# Mutating a nanobody against a bacterial SCP2 domain-containing protein

## The starting design

The starting design is a 124-residue nanobody (VHH), modelled against a bacterial SCP2 domain-containing protein. All structures and outcomes here are computed predictions, with no experimental check.

Target: MSTPEQIFTEMNDRITKEKASKINSTYLFDIGGDGGGKWFADLTRAEGPYIEKKDAEAKCTITVPKAEDWVAIASGKLNATSAFMQGKIKVKGDMSLAMKLQSLLS

Starting nanobody: QVQLQESGGGLEQAGDSLRLSCAASGLTSSIHSMGWFRQAPGKEREFVAYISRSGTLAYYTNSVKGRFTISRDNAKNTVYLQMNSLKPEDTAVYYCARRKYLSFPGDQEAYAYWGQGTQVTVSS

Numbering runs sequentially along each chain rather than following an antibody scheme.

The nanobody sits against a largely helical surface. In CDR1, Ser33 hydrogen-bonds to target Glu10 and His32 rests against target Arg14. In CDR2, Arg53 and Ser54 hydrogen-bond to target Asp13.

In CDR3, Arg99 forms a salt bridge with target Glu10, and the backbones of Lys100 and Tyr101 hydrogen-bond to target Arg14. Leu102 nestles among the target's Ile7, Glu10, Met11, Arg14, Ala74 and Leu105, while Ser103 and Phe104 reach its N-terminus.

Each trial mutates the reference, meaning the best design so far. Mutated positions always belong to the nanobody.

## Trial 1: R53Y and L102K

Placed in the reference, R53Y and L102K shift predicted binding unfavorably. The variant has no reliable pose. Tyrosine removes a CDR2 positive charge beside target Asp13, while lysine puts a charge where CDR3 Leu102 meets nonpolar Ile7, Met11 and Leu105 of the target. Either could be costly, and neither is kept.

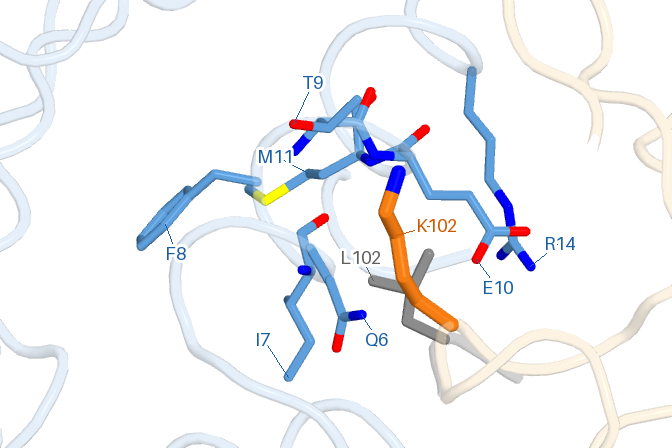
L102K laid onto the earlier pose near target Ile7, Glu10, Met11 and Arg14, with the old side chain gray, the new one orange and target residues blue. Each close-up shows one of several predicted models, with close polar atoms joined by dashes; the text goes by what most predictions agree on, which may be fewer bonds.

## Trial 2: K100E

Against the reference, K100E likely loses on binding and is dropped. CDR3 Lys100 bonds to target Arg14 through its backbone, which glutamate could also do, yet the variant cannot be placed confidently. The contacts do not explain this, though the charge reversal may unsettle the loop.

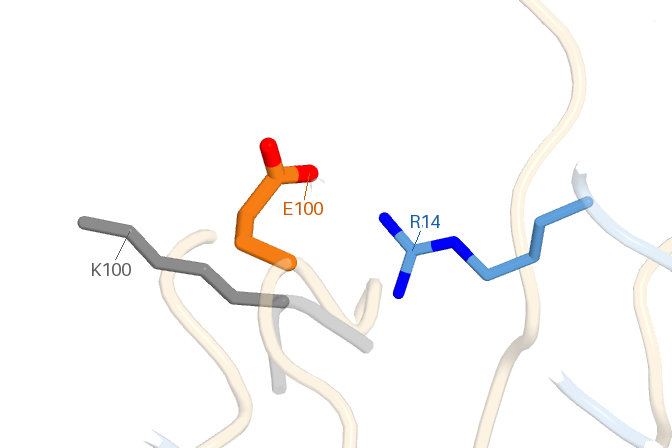
K100E beside target Arg14.

## Trial 3: Y50F

Y50F is predicted to make binding stronger. CDR2 Tyr50 only grazes target Glu10, whereas phenylalanine packs against it. Losing the hydroxyl may let the ring settle closer without burying a polar group. Phe50 enters the reference.

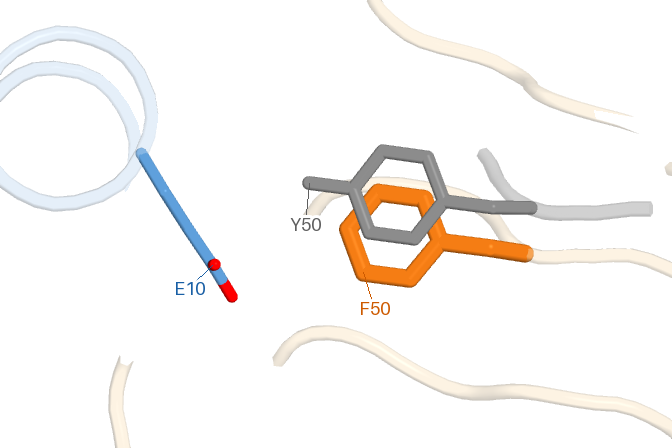
Y50F beside target Glu10.

## Trial 4: R99N and Y101S

R99N with Y101S is a probable large impairment, with no dependable pose. In CDR3, neutral asparagine cannot reproduce Arg99's salt bridge to target Glu10, and serine offers far less surface than Tyr101 lays against target Ser75 and Gly76. Both losses may contribute. The reference stands.

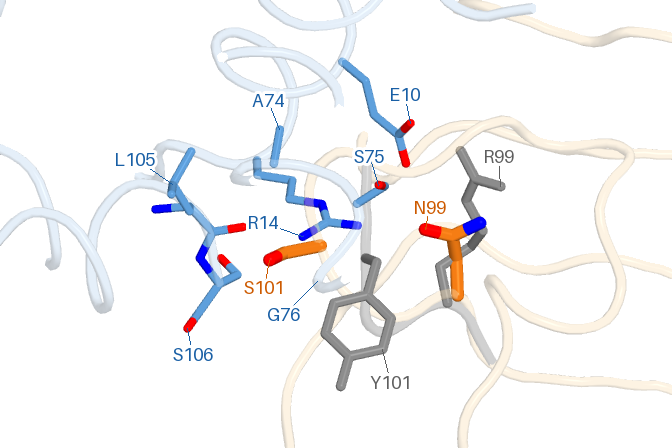
R99N and Y101S laid onto the earlier pose near target Glu10, Arg14, Ser75 and Gly76.

## Trial 5: Y101R

Y101R shifts predicted binding favorably and is carried forward. Tyrosine lies against target Ser75 and Gly76 and bonds to Arg14 through its backbone. Arginine keeps only the Ser75 packing but adds a hydrogen bond to that residue's backbone. A long hydrogen-bond donor plausibly suits this spot, where a target helix ends.

Elsewhere, nanobody Tyr59 gains packing against target Met1 and Gln6, and Arg99 against Glu10. Nanobody Leu102 and Phe104 lose backbone bonds to target Ala74 and Ser2, so the gain may reflect a wider adjustment.

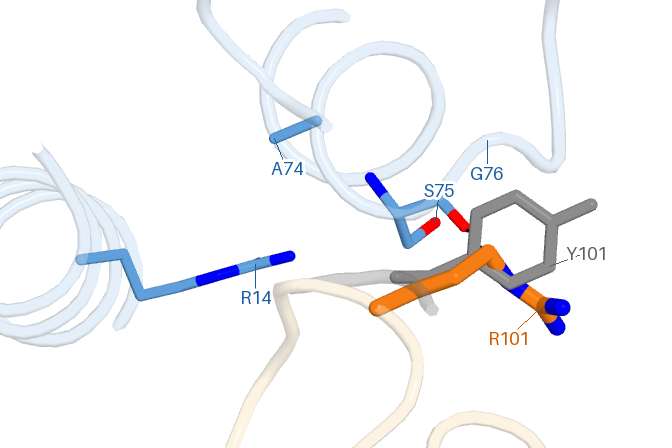
Y101R near target Arg14, Ala74, Ser75 and Gly76.

## Trial 6: S54H and S103A

Against the reference, S54H with S103A likely loses heavily on binding. The variant finds no convincing pose and is discarded. CDR2 Ser54 bonds to target Asp13 through both backbone and hydroxyl, an arrangement a bulky imidazole may disrupt. CDR3 Ser103 only brushes the target, but alanine's effect cannot be separated.

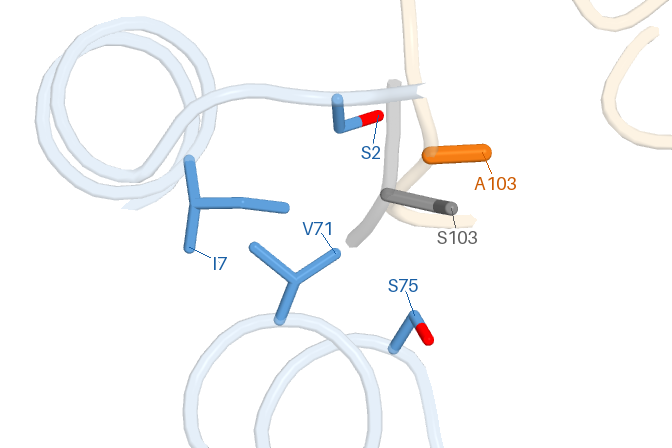
S103A near target Ser2, Ile7, Val71 and Ser75.

## Trial 7: R53K and S103I

R53K and S103I together make predicted binding much weaker, leaving the pose uncertain. CDR2 Arg53 forms a salt bridge and hydrogen bonds with target Asp13. Lysine keeps the charge but lacks the broad guanidinium group, while branched isoleucine may crowd CDR3 against the target. Neither is retained.

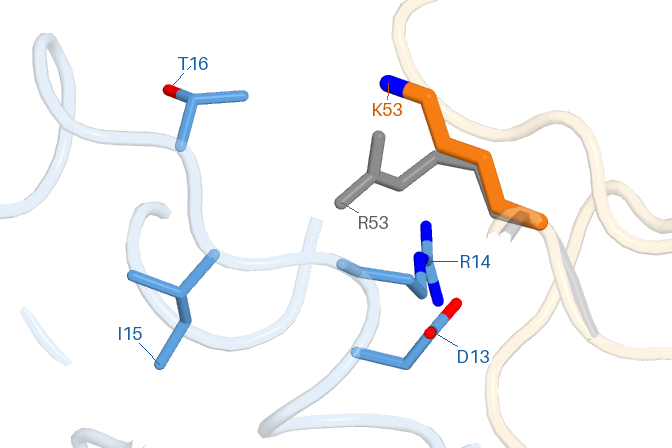
R53K laid onto the earlier pose near target Asp13, Arg14, Ile15 and Thr16.

## Trial 8: L102W

L102W is a probable severe impairment and is set aside. Leucine fits into the target pocket around Met11, Ala74 and Leu105, with its backbone now bonded to Ser75. Tryptophan yields no trustworthy pose, suggesting that hydrophobicity is not enough and the indole is too large.

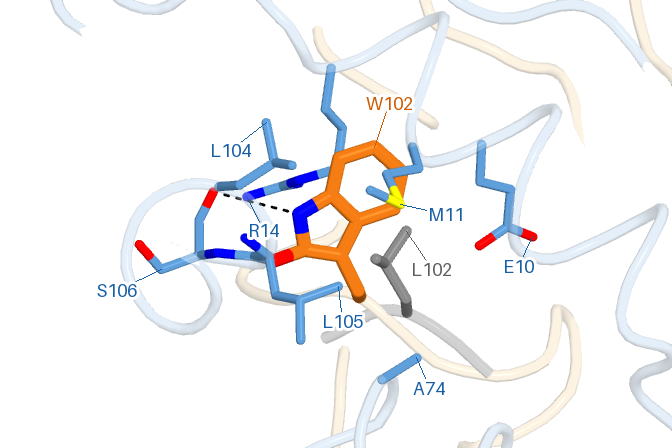
L102W near target Glu10, Met11, Arg14, Ala74 and Leu105.

## Trial 9: F50L and F104Y

Placed in the reference, F50L and F104Y shift predicted binding sharply downward, and no clear pose emerges. Leucine removes the CDR2 ring that rests against target Glu10. Tyrosine adds a hydroxyl to CDR3 Phe104, which only skims target Thr3 and Gln6. The cause is unresolved, and both are dropped.

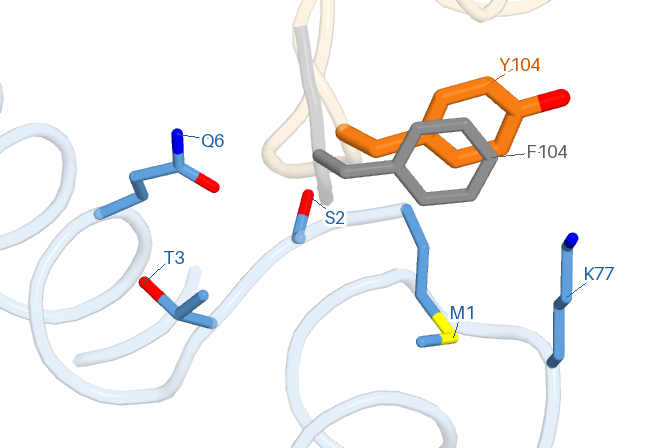
F104Y near target Met1, Ser2, Thr3 and Gln6.

## Trial 10: R99K and S103G

Against the reference, R99K with S103G likely wins on binding by a wide margin. Lys99 preserves arginine's salt bridge to target Glu10, loses its packing there, and adds a backbone bond to target Arg14. Gly103 replaces serine's glancing contacts with a backbone bond to Glu10. Nanobody Phe104 regains its bond to target Ser2, although Phe50 and Tyr59 lose their packing.

A slimmer cation and a flexible glycine may let the CDR3 backbone sit closer to the helix. The credit belongs to the pair, and both enter the reference.

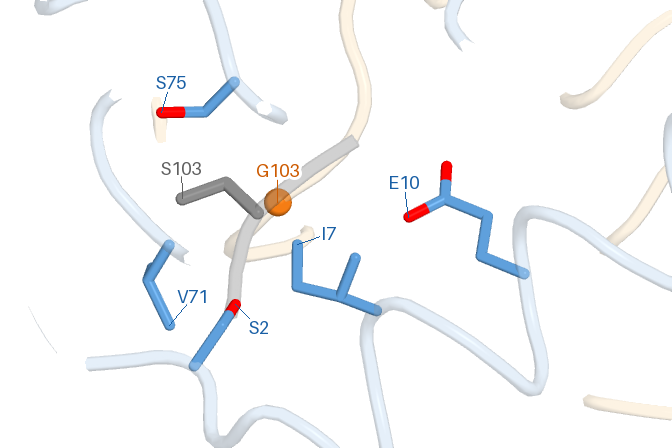
S103G near target Ser2, Ile7, Glu10 and Ser75.

## Trial 11: S52Y

S52Y makes no real difference to predicted binding. CDR2 Ser52 hardly reaches target Asp13, whereas tyrosine spreads across Thr9, Glu10 and Asp13. However, nanobody Leu57 loses its packing against target Thr9, and Lys99 its bond to Arg14. Gains and losses appear to cancel, so Ser52 stays.

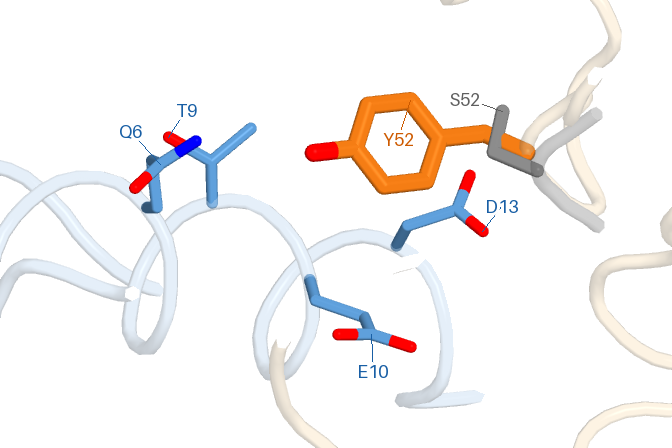
S52Y near target Thr9, Glu10 and Asp13.

## Trial 12: S54T and G103D

S54T with G103D is a probable large impairment and is not kept. Thr54 retains serine's hydrogen bonds to target Asp13 and adds packing. Asp103 gains a hydrogen bond to target Ser75 and a salt bridge to Lys77, but gives up glycine's backbone bond to Glu10. Nanobody Lys99 also loses its bond to target Arg14.

New contacts from nanobody Ser33, Phe50 and Ser52 do not rescue the design. The lost backbone bonds may matter more, though neither mutation is isolated.

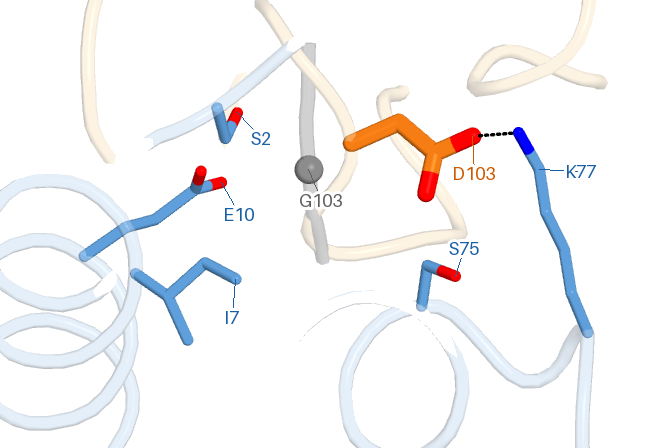
G103D near target Glu10, Ser75 and Lys77.

## Trial 13: K100R

Placed in the reference, K100R leaves predicted binding about where it was. Both residues carry a positive charge and bond to target Arg14 through the backbone, which plausibly makes them interchangeable. Lys100 remains.

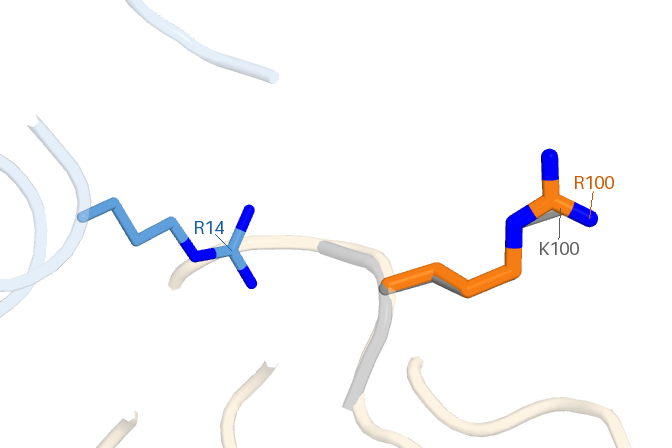
K100R beside target Arg14.

## Trial 14: G103H

Against the reference, G103H likely loses badly on binding. Histidine bonds to target Ser2 and lies against Ser75 and Lys77, but the backbone bonds from position 103 to Glu10 and from Lys99 to Arg14 both disappear. The same losses accompany Asp103, suggesting that a sizeable side chain here displaces CDR3. Glycine stays.

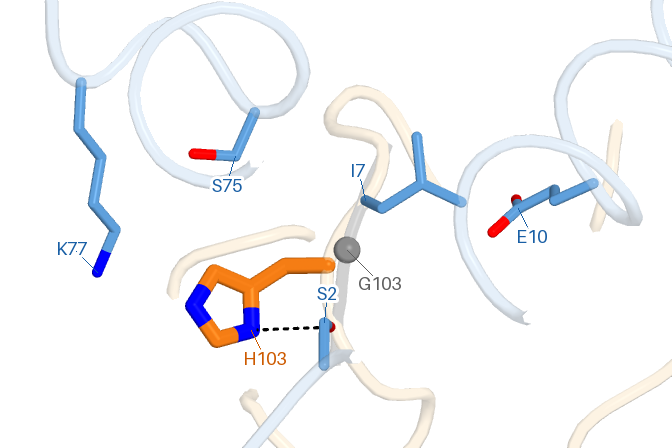
G103H near target Ser2, Glu10, Ser75 and Lys77.

## Trial 15: L102F

L102F makes predicted binding weaker. Phenylalanine keeps most of leucine's pocket contacts and adds a backbone bond to target Ala74, but loses Ile7. Nanobody Arg101 gains packing against target Gly76 while losing its bond to Ser75, and Leu57 comes away from target Thr9. The ring seems to fit only by shifting its neighbors, and leucine is retained.

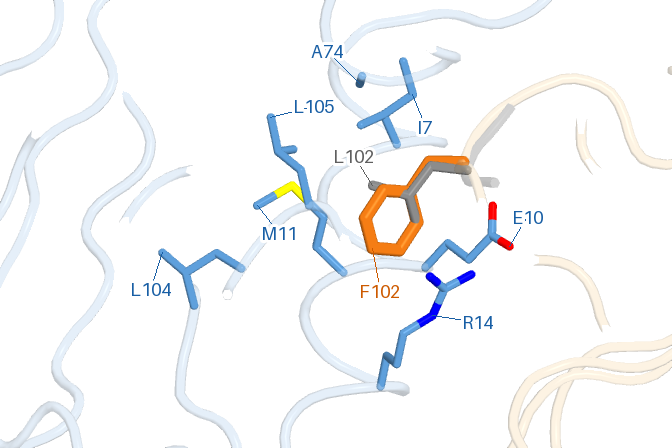
L102F near target Ile7, Met11, Arg14, Ala74 and Leu105.

## Trial 16: S33I and L102I

S33I with L102I is a probable major impairment, with no credible pose. Isoleucine puts nonpolar bulk where CDR1 Ser33 lightly meets the target's acidic Glu10 and Asp13. At 102 it matches leucine's size but branches nearer the backbone, which may fit the pocket poorly. Either could be responsible, and both are discarded.

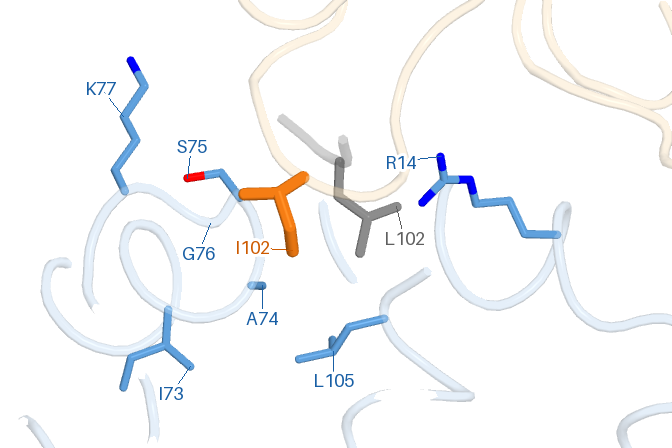
L102I laid onto the earlier pose near target Arg14, Ala74, Ser75 and Leu105.

## Trial 17: F104D and A110L

Placed in the reference, F104D and A110L shift predicted binding favorably, and both are kept. In CDR3, Asp104 preserves phenylalanine's backbone bond to target Ser2. Leu110 grazes target Ser75 and Lys77, where alanine makes no lasting contact. Nanobody Arg101 loses its packing against Ser75. These small changes do not clearly explain the gain or show which mutation supplies it.

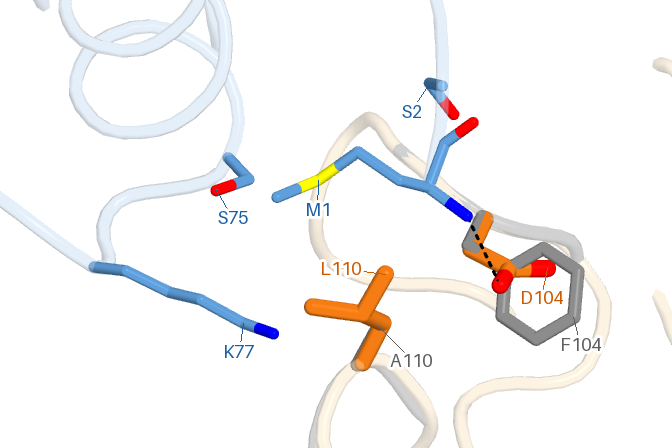
F104D and A110L near target Met1, Ser2, Ser75 and Lys77.

## The final design

The best design overall carries Y50F, R99K, Y101R, S103G, F104D and A110L. It has a confidently modelled interface and is predicted to bind far better than the start.

Final nanobody: QVQLQESGGGLEQAGDSLRLSCAASGLTSSIHSMGWFRQAPGKEREFVAFISRSGTLAYYTNSVKGRFTISRDNAKNTVYLQMNSLKPEDTAVYYCARKKRLGDPGDQELYAYWGQGTQVTVSS

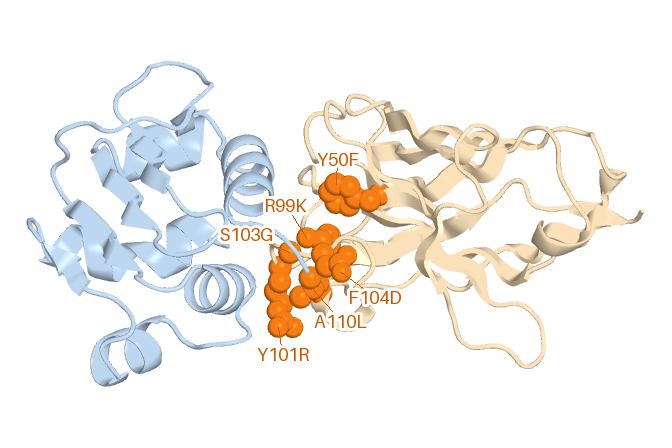
The final complex, with the target pale blue, the nanobody pale orange and side chains that differ from the start as orange spheres.

## What this target wants from a binder

The predictions favor a binder that engages the target's helical Glu10, Asp13 and Arg14 while filling the pocket beside Met11, Ala74 and Leu105.

In CDR3, they favor leucine at 102 for that pocket and glycine at 103, whose backbone bonds to Glu10. Lysine at 99 pairs with Glu10, arginine at 101 reaches the Ser75 backbone, and either lysine or arginine serves at 100. At the edge, nanobody Asp107 pairs with target Lys77, and Asp104 and Leu110 are favored as a pair.

In CDR2, the favored design holds target Asp13 with Arg53 and Ser54, though these were only ever changed alongside other positions. Leu57 covers target Thr9, and phenylalanine is preferred to tyrosine at 50.

The predictions argue against aromatic rings at 102, bulk at 103 and glutamate at 100. They also give little reason to add side-chain contacts at the expense of CDR3's backbone bonds to the target helix.